# A minibinder against bacterial hypoxanthine phosphoribosyltransferase

We start with a helical, 73-residue binder lying against a loop-rich patch of bacterial hypoxanthine phosphoribosyltransferase. Every structure and outcome here is predicted, not measured.

The target: MKNDIERVFFTEEEIEAKVKELGEQISKDFEGKDPLFVGVLKGCFVFMSDLMRHVTIPCSVDFMAVSSYKGTTSTGAVSIQKDLSQNIEGRHVVMVEDILDSGVTLSYLQNYLSARKPASITIATLMDKPSRRKAPVYAKYSCFEVPDAFVVGYGLDYNELYRNLPYIGVLKPEIYSD

The starting binder: GKKLSEKELEKLLQELKDKLKKKSDLSDKDLDKIKKEAKKQVKEIQNDPNSKKYDKKFFIKYAALSMETLAQQ

A model of the two together, with the target as the first chain:
């Protein structure tokens, strides 16, 4: 797996420092609000785990999983594979993502959950690519703004591989090309 | 990347309110409440330090989404 990595983009230490800083800021901003953190599986799972250990206020955790509808164009269809197990009416929801680029899926989920009348929905992402944004999703919290590169590690995958790398690396082009 | 001015935001939200009135059964009172809340939401994100990386096109789309989302509540 290391032989497939062209270069390390963010080291384990850089990620830890940023995730700690973000957890502390969210703790200050959500003091007394008892936030519900909602991870969007699968890519978020490493970031979510580390972030939560730096949130120092009472809070709760839940997860969602989505996919494209089978047999339709991928551009307009989303299937909820796992919905929330908790009632979110009146809750302060923090949606947690690994990378926010187009924002199409997250925009759908934000609208989907808004119908349940949460007190607020806020977005926290490990990586933000605002130049790629198509849907008007706003990430109040982000650890890194990233350029247009093919990255893996720290939960991010290519073909379900590399999620377990403790850093974020740029994948060699010959691995994903042809 | 420029933010929407107060005047630009008011004009935009009034246009969005008028469009929403044509395709919904919401009363003028409900539409005014939705407009006021959407205005508040856009102003909050435009004042957030992290918003510096977004441009006016983003905030126009955000305002439209805010109006539609609030209308569903």
């Amino acid at each position: 797996m290391k032989n497939d990595i062209e270069r390390v983009f963010f080291t384990e230490e850089e990620i830890e420092a940023k995730v700690k800083e973000l957890g502390e800021q969210i703790s200050k901003d959500f003091e007394g609000k008892d936030p519900l953190f909602v991870g969007v599986l699968k890519g978020c799972f490493v970031f979510m785990s580390d972030l939560m250990r730096h949130v120092t206020i009472p809070c709760s955790v839940d997860f969602m999983a989505v996919s494209s509808y089978k047999g339709t164009t991928s551009t307009g269809a989303v299937s909820i594979q796992k919905d929330l197990s908790q009632n979110i009416e009146g809750r302060h929801v923090v949606m947690v993502e690994d990378i926010l680029d187009s924002g199409v899926t997250l925009s759908y989920l934000q609208n989907y959950l808004s119908a349940r009348k949460p007190a607020s929905i806020t977005i926290a992402t490990l990586m933000d690519k605002p130049s790629r944004r198509k849907a008007p999703v706003y990430a109040k919290y982000s650890c890194f703004e990233v350029p247009d590169a093919f990255v893996v590690g720290y939960g991010l995958d290519y073909n379900e591989l590399y999620r377990n790398l403790p850093y974020i690396g740029v994948l060699k082009p010959e691995i994903y090309s042809d | 990347g420029k933010k929407l001015s107060e005047k630009e935001l008011e004009k935009l939200l009034q246009e969005l309110k008028d469009k929403l009135k044509k395709k919904s059964d919401l009363s003028d009172k409900d539409l005014d409440k939705i407009k006021k809340e959407a205005k508040k939401q856009v102003k909050e994100i435009q004042n957030d330090p992290n918003s510096k990386k977004y441009d006016k096109k983003f905030f126009i789309k955000y305002a439209a989404l805010s109006m539609e989302t609030l209308a569903q509540q």

The binder's Ile45, Asp48, Ser51 and Tyr54 gather around the target's Tyr138, while its fourth helix runs past the target's Pro136. Each variant changes the best binder so far, which we call the reference.

## 1. Position 48

We first change aspartate 48 to glycine. This loop aspartate hydrogen-bonds to the target's Tyr138 and forms a salt bridge with its Lys140.

The complex is predicted to form less readily, and the binder cannot be placed reliably. Glycine probably forfeits both interactions and loosens the loop.

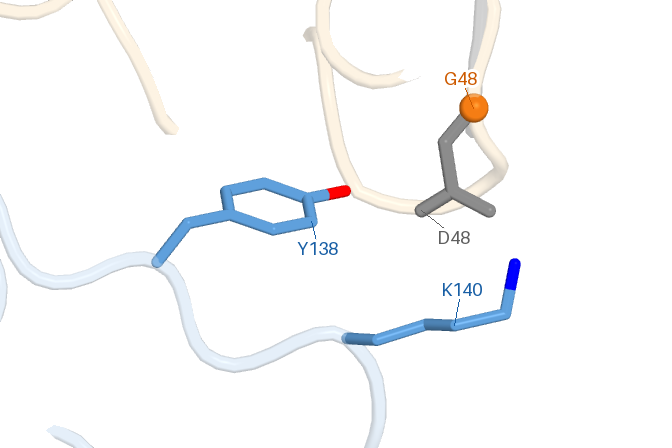
Aspartate 48 (gray) to glycine (orange), with the target's Tyr138 and Lys140 in blue. Only one of the repeated predictions is pictured each time, with dashes for its possible hydrogen bonds; the discussion ignores those that don't recur across predictions.

## 2. Positions 57, 58 and 69

In the fourth helix, we change lysine 57 to proline, phenylalanine 58 to serine and threonine 69 to tyrosine. Lys57 has no lasting partner, Phe58 rests against the target's Arg133 and Pro136 through Tyr138, and Thr69 hydrogen-bonds to the target's Asn111.

Compared with the reference, these produce tighter predicted binding, so all three carry forward. Pro57 and Ser58 make no persistent contact, but Tyr69 hydrogen-bonds to the target's Lys134 backbone and covers its Ala135 and Pro136. The binder's Lys61 and Leu65 also gain contact with the target's Arg133. Tyrosine's reach may help, though we cannot separate the contributions.

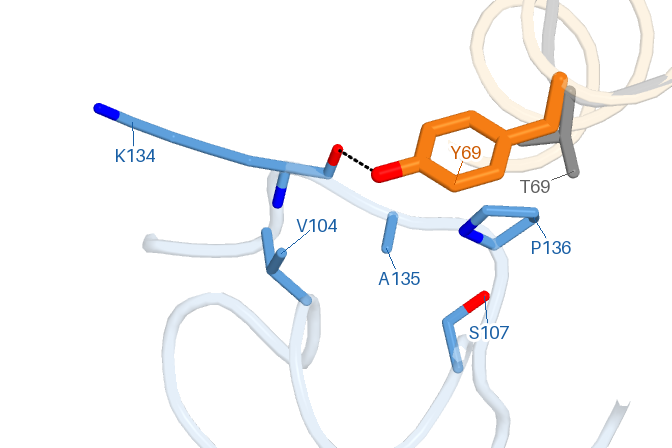
Threonine 69 to tyrosine, with the target's Lys134, Ala135 and Pro136.

## 3. Position 69

Now we change tyrosine 69 to isoleucine, replacing the ring lying along the target's Lys134 through Pro136.

This is predicted to be a strongly affinity-reducing change, and no dependable arrangement emerges. Isoleucine is shorter and has no hydroxyl, which suggests that hydrophobicity alone is insufficient here.

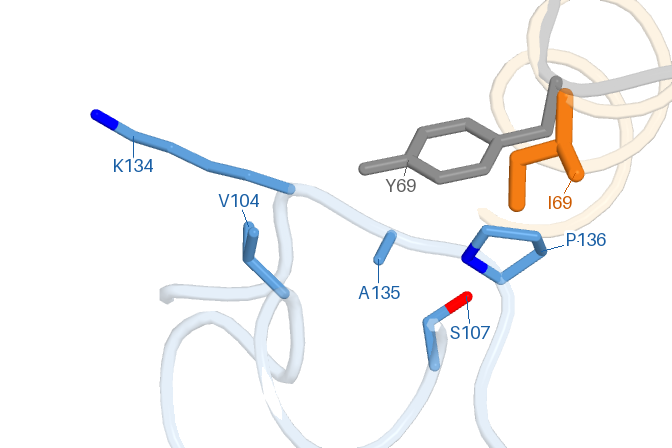
Tyrosine 69 to isoleucine, with the target's Lys134, Ala135 and Pro136.

## 4. Position 50

Next is asparagine 50 to isoleucine, in the third helix. The asparagine touches the target's Lys140 and hydrogen-bonds to its backbone.

Modelled binding deteriorates sharply versus the reference, and the binder's placement becomes uncertain. Isoleucine probably leaves that backbone group without a polar partner.

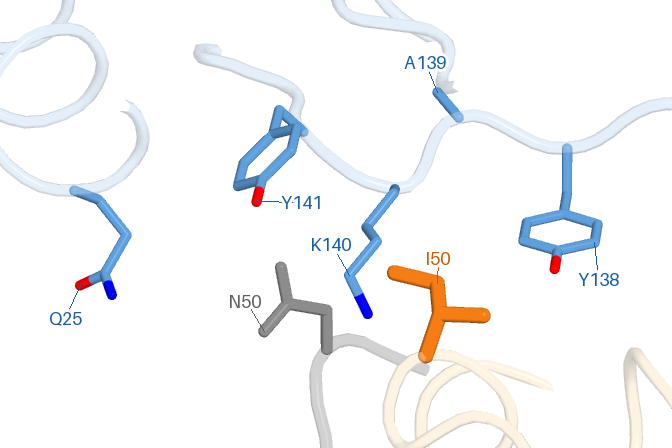
Asparagine 50 to isoleucine, near the target's Gln25 and Lys140.

## 5. Positions 50, 61 and 69

We combine asparagine 50 to aspartate, lysine 61 to glutamate and tyrosine 69 to phenylalanine. All three originals hydrogen-bond to target backbone: Asn50 at Lys140, Lys61 at Ser131 and Arg133, and Tyr69 at Lys134.

The prediction is a large regression from the reference, with no trustworthy geometry. None of the new side chains normally donates a hydrogen bond, a plausible shared cause.

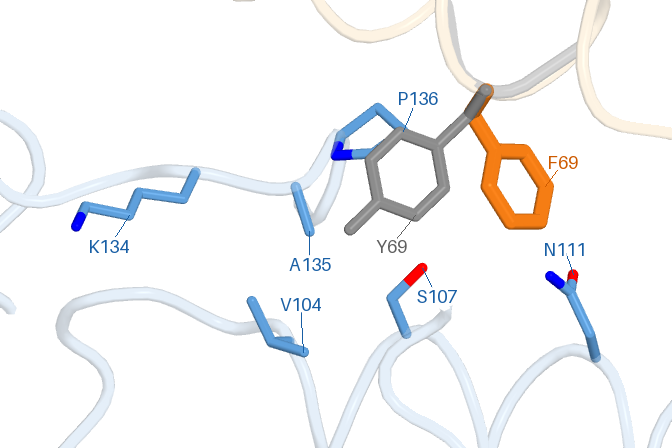
Tyrosine 69 to phenylalanine, with the target's Lys134 and Pro136.

## 6. Positions 45, 65 and 69

Here we change isoleucine 45 to valine, leucine 65 to tyrosine and tyrosine 69 to glutamine. Ile45 meets the target's Tyr138, while Leu65 and Tyr69 share the target stretch from Arg133 to Pro136.

This variant is expected to bind far less strongly than the reference. Its contacts are unresolved, but reshaping neighbouring side chains may spoil their fit against the loop.

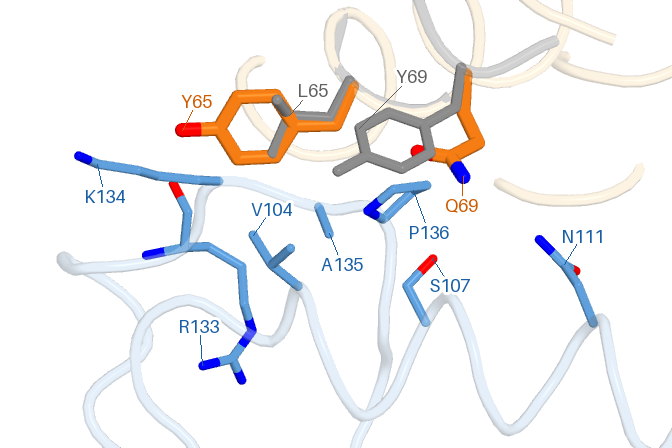
Leucine 65 to tyrosine and tyrosine 69 to glutamine, along the target's Arg133 through Pro136.

## 7. Position 66

We change serine 66 to alanine, in the fourth helix. The serine only grazes the target's Pro136.

The complex is predicted to form much more readily, and this becomes the reference. Alanine's contact is just as marginal, so the contacts do not explain the gain. Alanine favors helices more than serine does, and may steady the one carrying Leu65 and Tyr69.

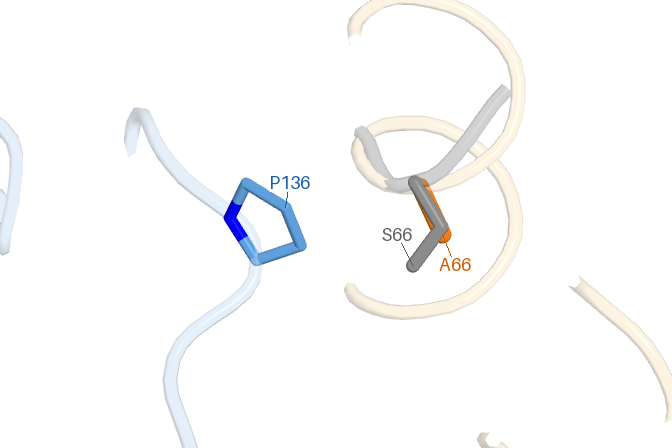
Serine 66 to alanine, beside the target's Pro136.

## 8. Positions 48, 61 and 66

Now come aspartate 48 to asparagine, lysine 61 to alanine and alanine 66 to threonine. On the target, Asp48 engages Tyr138 and Lys140, Lys61 meets Ser131 and Arg133, and Ala66 brushes Pro136.

Compared with the reference, these produce much looser computed binding, with no settled placement. Losing the salt bridge, trimming the lysine or putting a branched residue in the helix could each contribute.

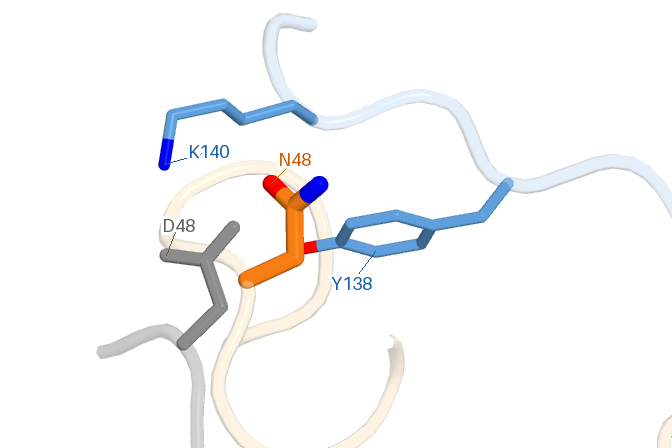
Aspartate 48 to asparagine, with the target's Tyr138 and Lys140.

## 9. Positions 35, 50 and 65

We change lysine 35 to leucine, asparagine 50 to glutamate and leucine 65 to glutamate. Lys35 has no regular partner, Asn50 hydrogen-bonds to the target's Gln25 and Lys140, and Leu65 covers the target's Arg133 through Pro136.

The combination is predicted to reduce affinity greatly, and the interface is left undefined. One likely cost is burying a charge where leucine sat.

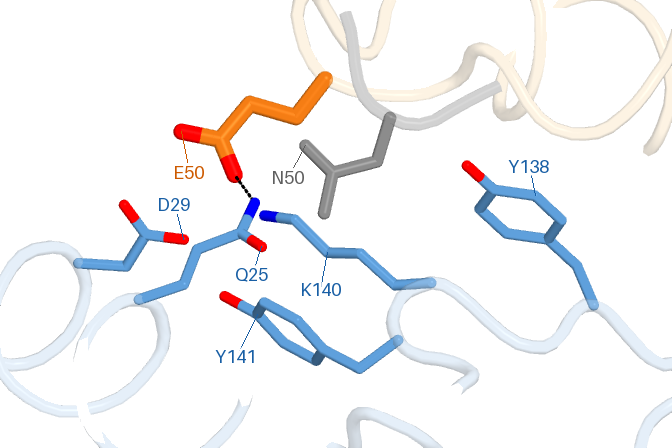
Asparagine 50 to glutamate, near the target's Gln25, Asp29 and Lys140.

## 10. Position 45

Consider isoleucine 45 to methionine, where the second helix leans on the target's Tyr138.

Predicted binding deteriorates markedly versus the reference. Methionine still reaches that ring, and the binder's Tyr62 joins it, but the binder's Ser51 loses both its backbone hydrogen bond and its packing there. The longer side chain may rearrange the whole cluster.

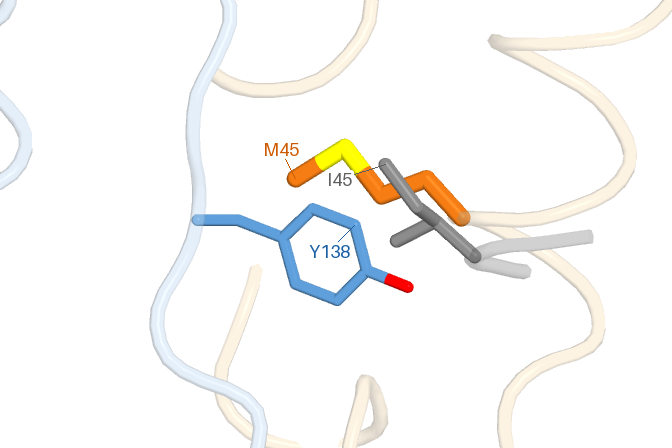
Isoleucine 45 to methionine, against the target's Tyr138.

## 11. Positions 58, 61 and 62

We change serine 58 to asparagine, lysine 61 to arginine and tyrosine 62 to tryptophan. On the target, Ser58 skims Pro130, Lys61 bonds to the Ser131 backbone, and Tyr62 lies over Pro136 and Val137.

The computed result is a steep regression from the reference. Asn58 now rests on the target's Pro130, and Trp62 bonds to the target's Val137 backbone and touches its Tyr138. However, Arg61 meets the target's Ser131 without a hydrogen bond, and Asp48 loses its bond to the target's Tyr138. The added bulk may displace more useful interactions than it creates.

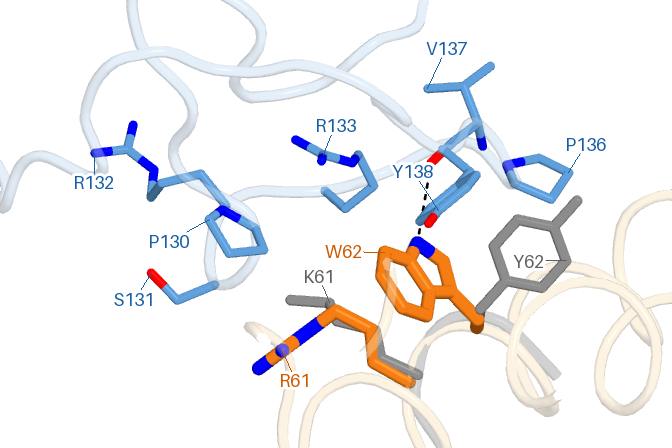
Lysine 61 to arginine and tyrosine 62 to tryptophan, with the target's Ser131, Arg133, Val137 and Tyr138.

## 12. Positions 61, 65 and 69

Next we change lysine 61 to glutamate, leucine 65 to glutamate and tyrosine 69 to lysine. The originals line one helix face, meeting the target between Ser131 and Pro136.

The variant is modelled to bind much less strongly than the reference, in no clear orientation. Charges at 65 and 69 probably suit the target's nonpolar Ala135 and Pro136 poorly.

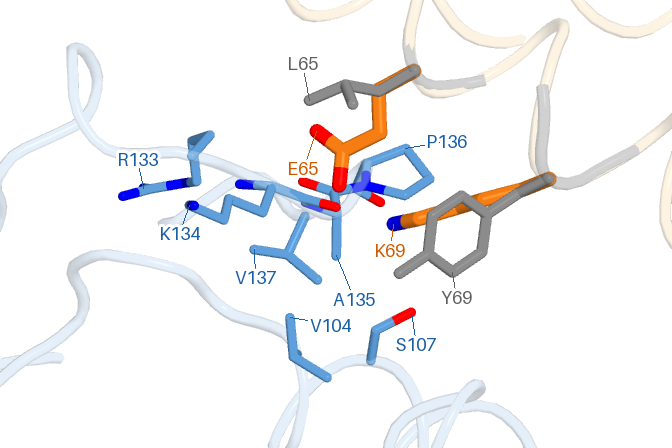
Tyrosine 69 to lysine and leucine 65 to glutamate, along the target's Arg133 through Val137.

## 13. Positions 45, 48 and 53

We change isoleucine 45 to leucine, aspartate 48 to serine and lysine 53 to arginine. The first two contact the target's Tyr138, while Lys53 hydrogen-bonds to the target's Ser142 and its backbone at Ala139 and Lys140.

The complex is expected to form far less readily, and its geometry is uncertain. Serine cannot keep aspartate's salt bridge, though the other changes may matter too.

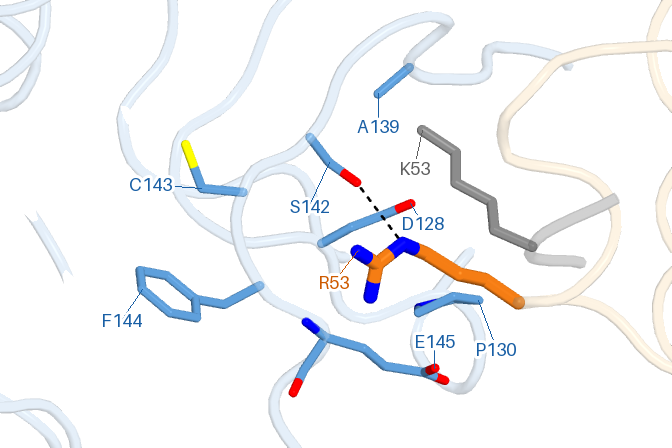
Lysine 53 to arginine, near the target's Asp128, Ala139 and Ser142.

## 14. Position 69

Now we change tyrosine 69 to methionine. The tyrosine still bonds to the target's Lys134 backbone and covers its Ala135 and Pro136.

Compared with the reference, this produces far looser predicted binding, without a reliable fit. Like isoleucine, methionine offers neither ring nor hydroxyl, and either absence could be responsible.

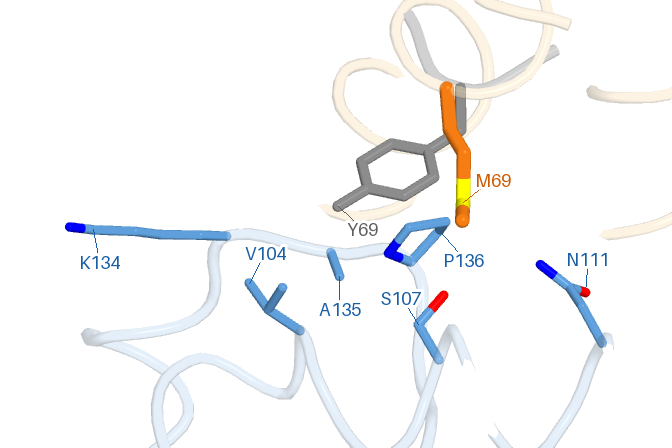
Tyrosine 69 to methionine, with the target's Lys134, Ala135 and Pro136.

## 15. Positions 45, 50 and 62

We combine isoleucine 45 to leucine, asparagine 50 to isoleucine and tyrosine 62 to arginine. On the target, Ile45 meets Tyr138, Asn50 bonds to Gln25 and Lys140, and Tyr62 covers Pro136 and Val137.

This is computed to be a heavily affinity-reducing set, with no definite placement. Isoleucine at 50 was already costly alone, so we cannot judge the other two.

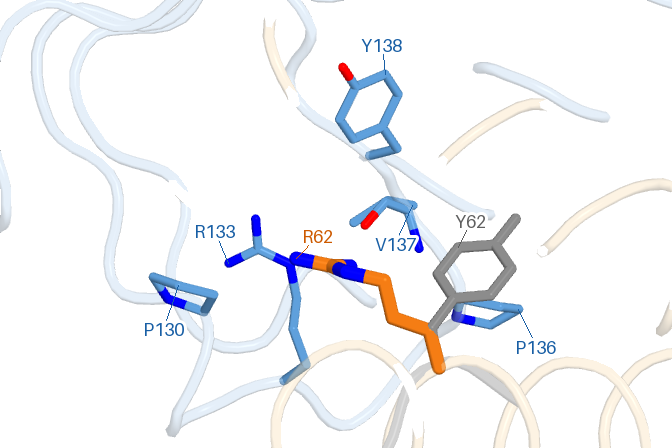
Tyrosine 62 to arginine, with the target's Pro136 and Val137.

## 16. Position 65

Take leucine 65 to tryptophan. The leucine nestles against the target's Arg133 through Pro136.

Modelled binding deteriorates severely versus the reference, and the contacts cannot be assigned. The double ring is probably too large for this space.

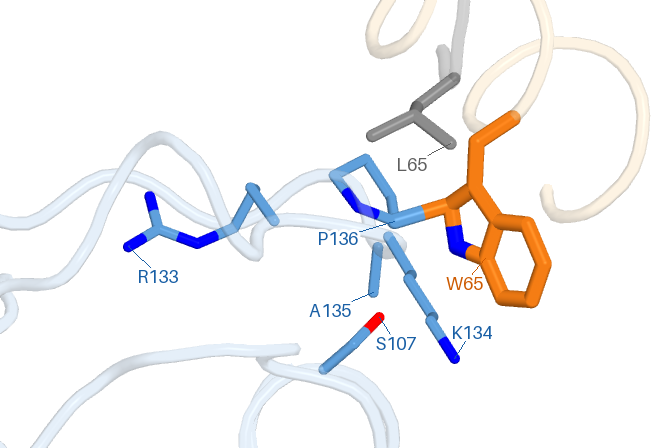
Leucine 65 to tryptophan, beside the target's Arg133 through Pro136.

## 17. Positions 45, 61 and 66

We change isoleucine 45 to valine, lysine 61 to arginine and alanine 66 to phenylalanine. On the target, Ile45 touches Tyr138, Lys61 bonds to the Ser131 backbone, and Ala66 just reaches Pro136.

The prediction is a major regression from the reference. Val45 keeps its contact, Phe66 presses on the target's Pro136, and Tyr69 gains the target's Asn111. Yet Arg61 lacks lysine's hydrogen bond, and Asn50 loses its bond to the target's Lys140 backbone. Extra packing again seems a poor trade for these bonds.

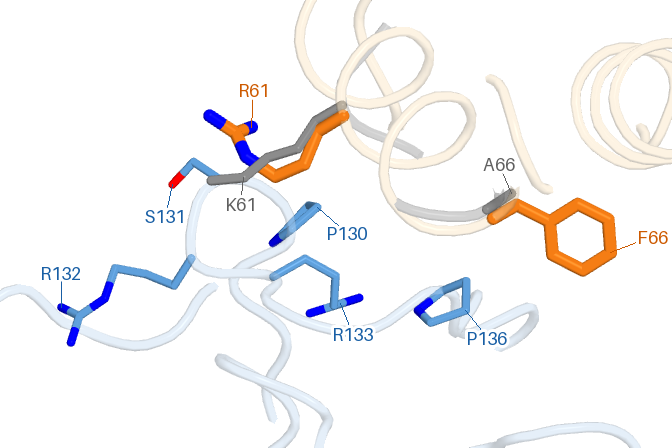
Lysine 61 to arginine and alanine 66 to phenylalanine, with the target's Ser131, Arg133 and Pro136.

## What this target wants

The best design is variant 7, carrying Pro57, Ser58, Ala66 and Tyr69. It is predicted to bind far better than the start, with a confidently modelled interface.

Its sequence: GKKLSEKELEKLLQELKDKLKKKSDLSDKDLDKIKKEAKKQVKEIQNDPNSKKYDKPSFIKYAALAMEYLAQQ

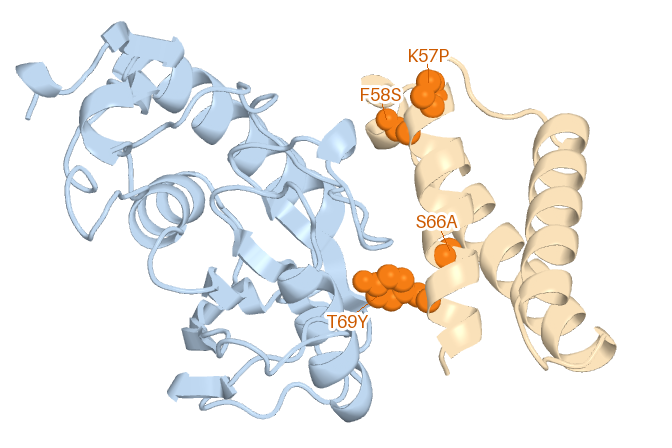
The final complex, with the target pale blue, the binder pale orange and side chains that differ from the start as orange spheres.

The predictions favor a binder that holds two neighbouring patches. Around the target's Tyr138 and Lys140, they favor branched, nonpolar Ile45, negatively charged Asp48 and small Ser51, with Asn50, Lys53 and Tyr54 hydrogen-bonding to target backbone. Ser51 and Tyr54 are never varied, so their case rests on contacts alone.

Along the target's Ser131 to Val137, they favor a hydrogen-bond donor in Lys61, an aromatic ring in Tyr62, a medium-sized hydrophobe in Leu65, and a ring with a hydroxyl in Tyr69, supported by small, helix-friendly Ala66. The evidence at 61 and 62 comes only from combined changes.

The predictions argue against charge or extra bulk at binder position 65, aliphatic replacements at 50 or 69, removing the acid at 48, and lengthening 45 to methionine. They also caution against adding packing at the expense of hydrogen bonds to the target's backbone.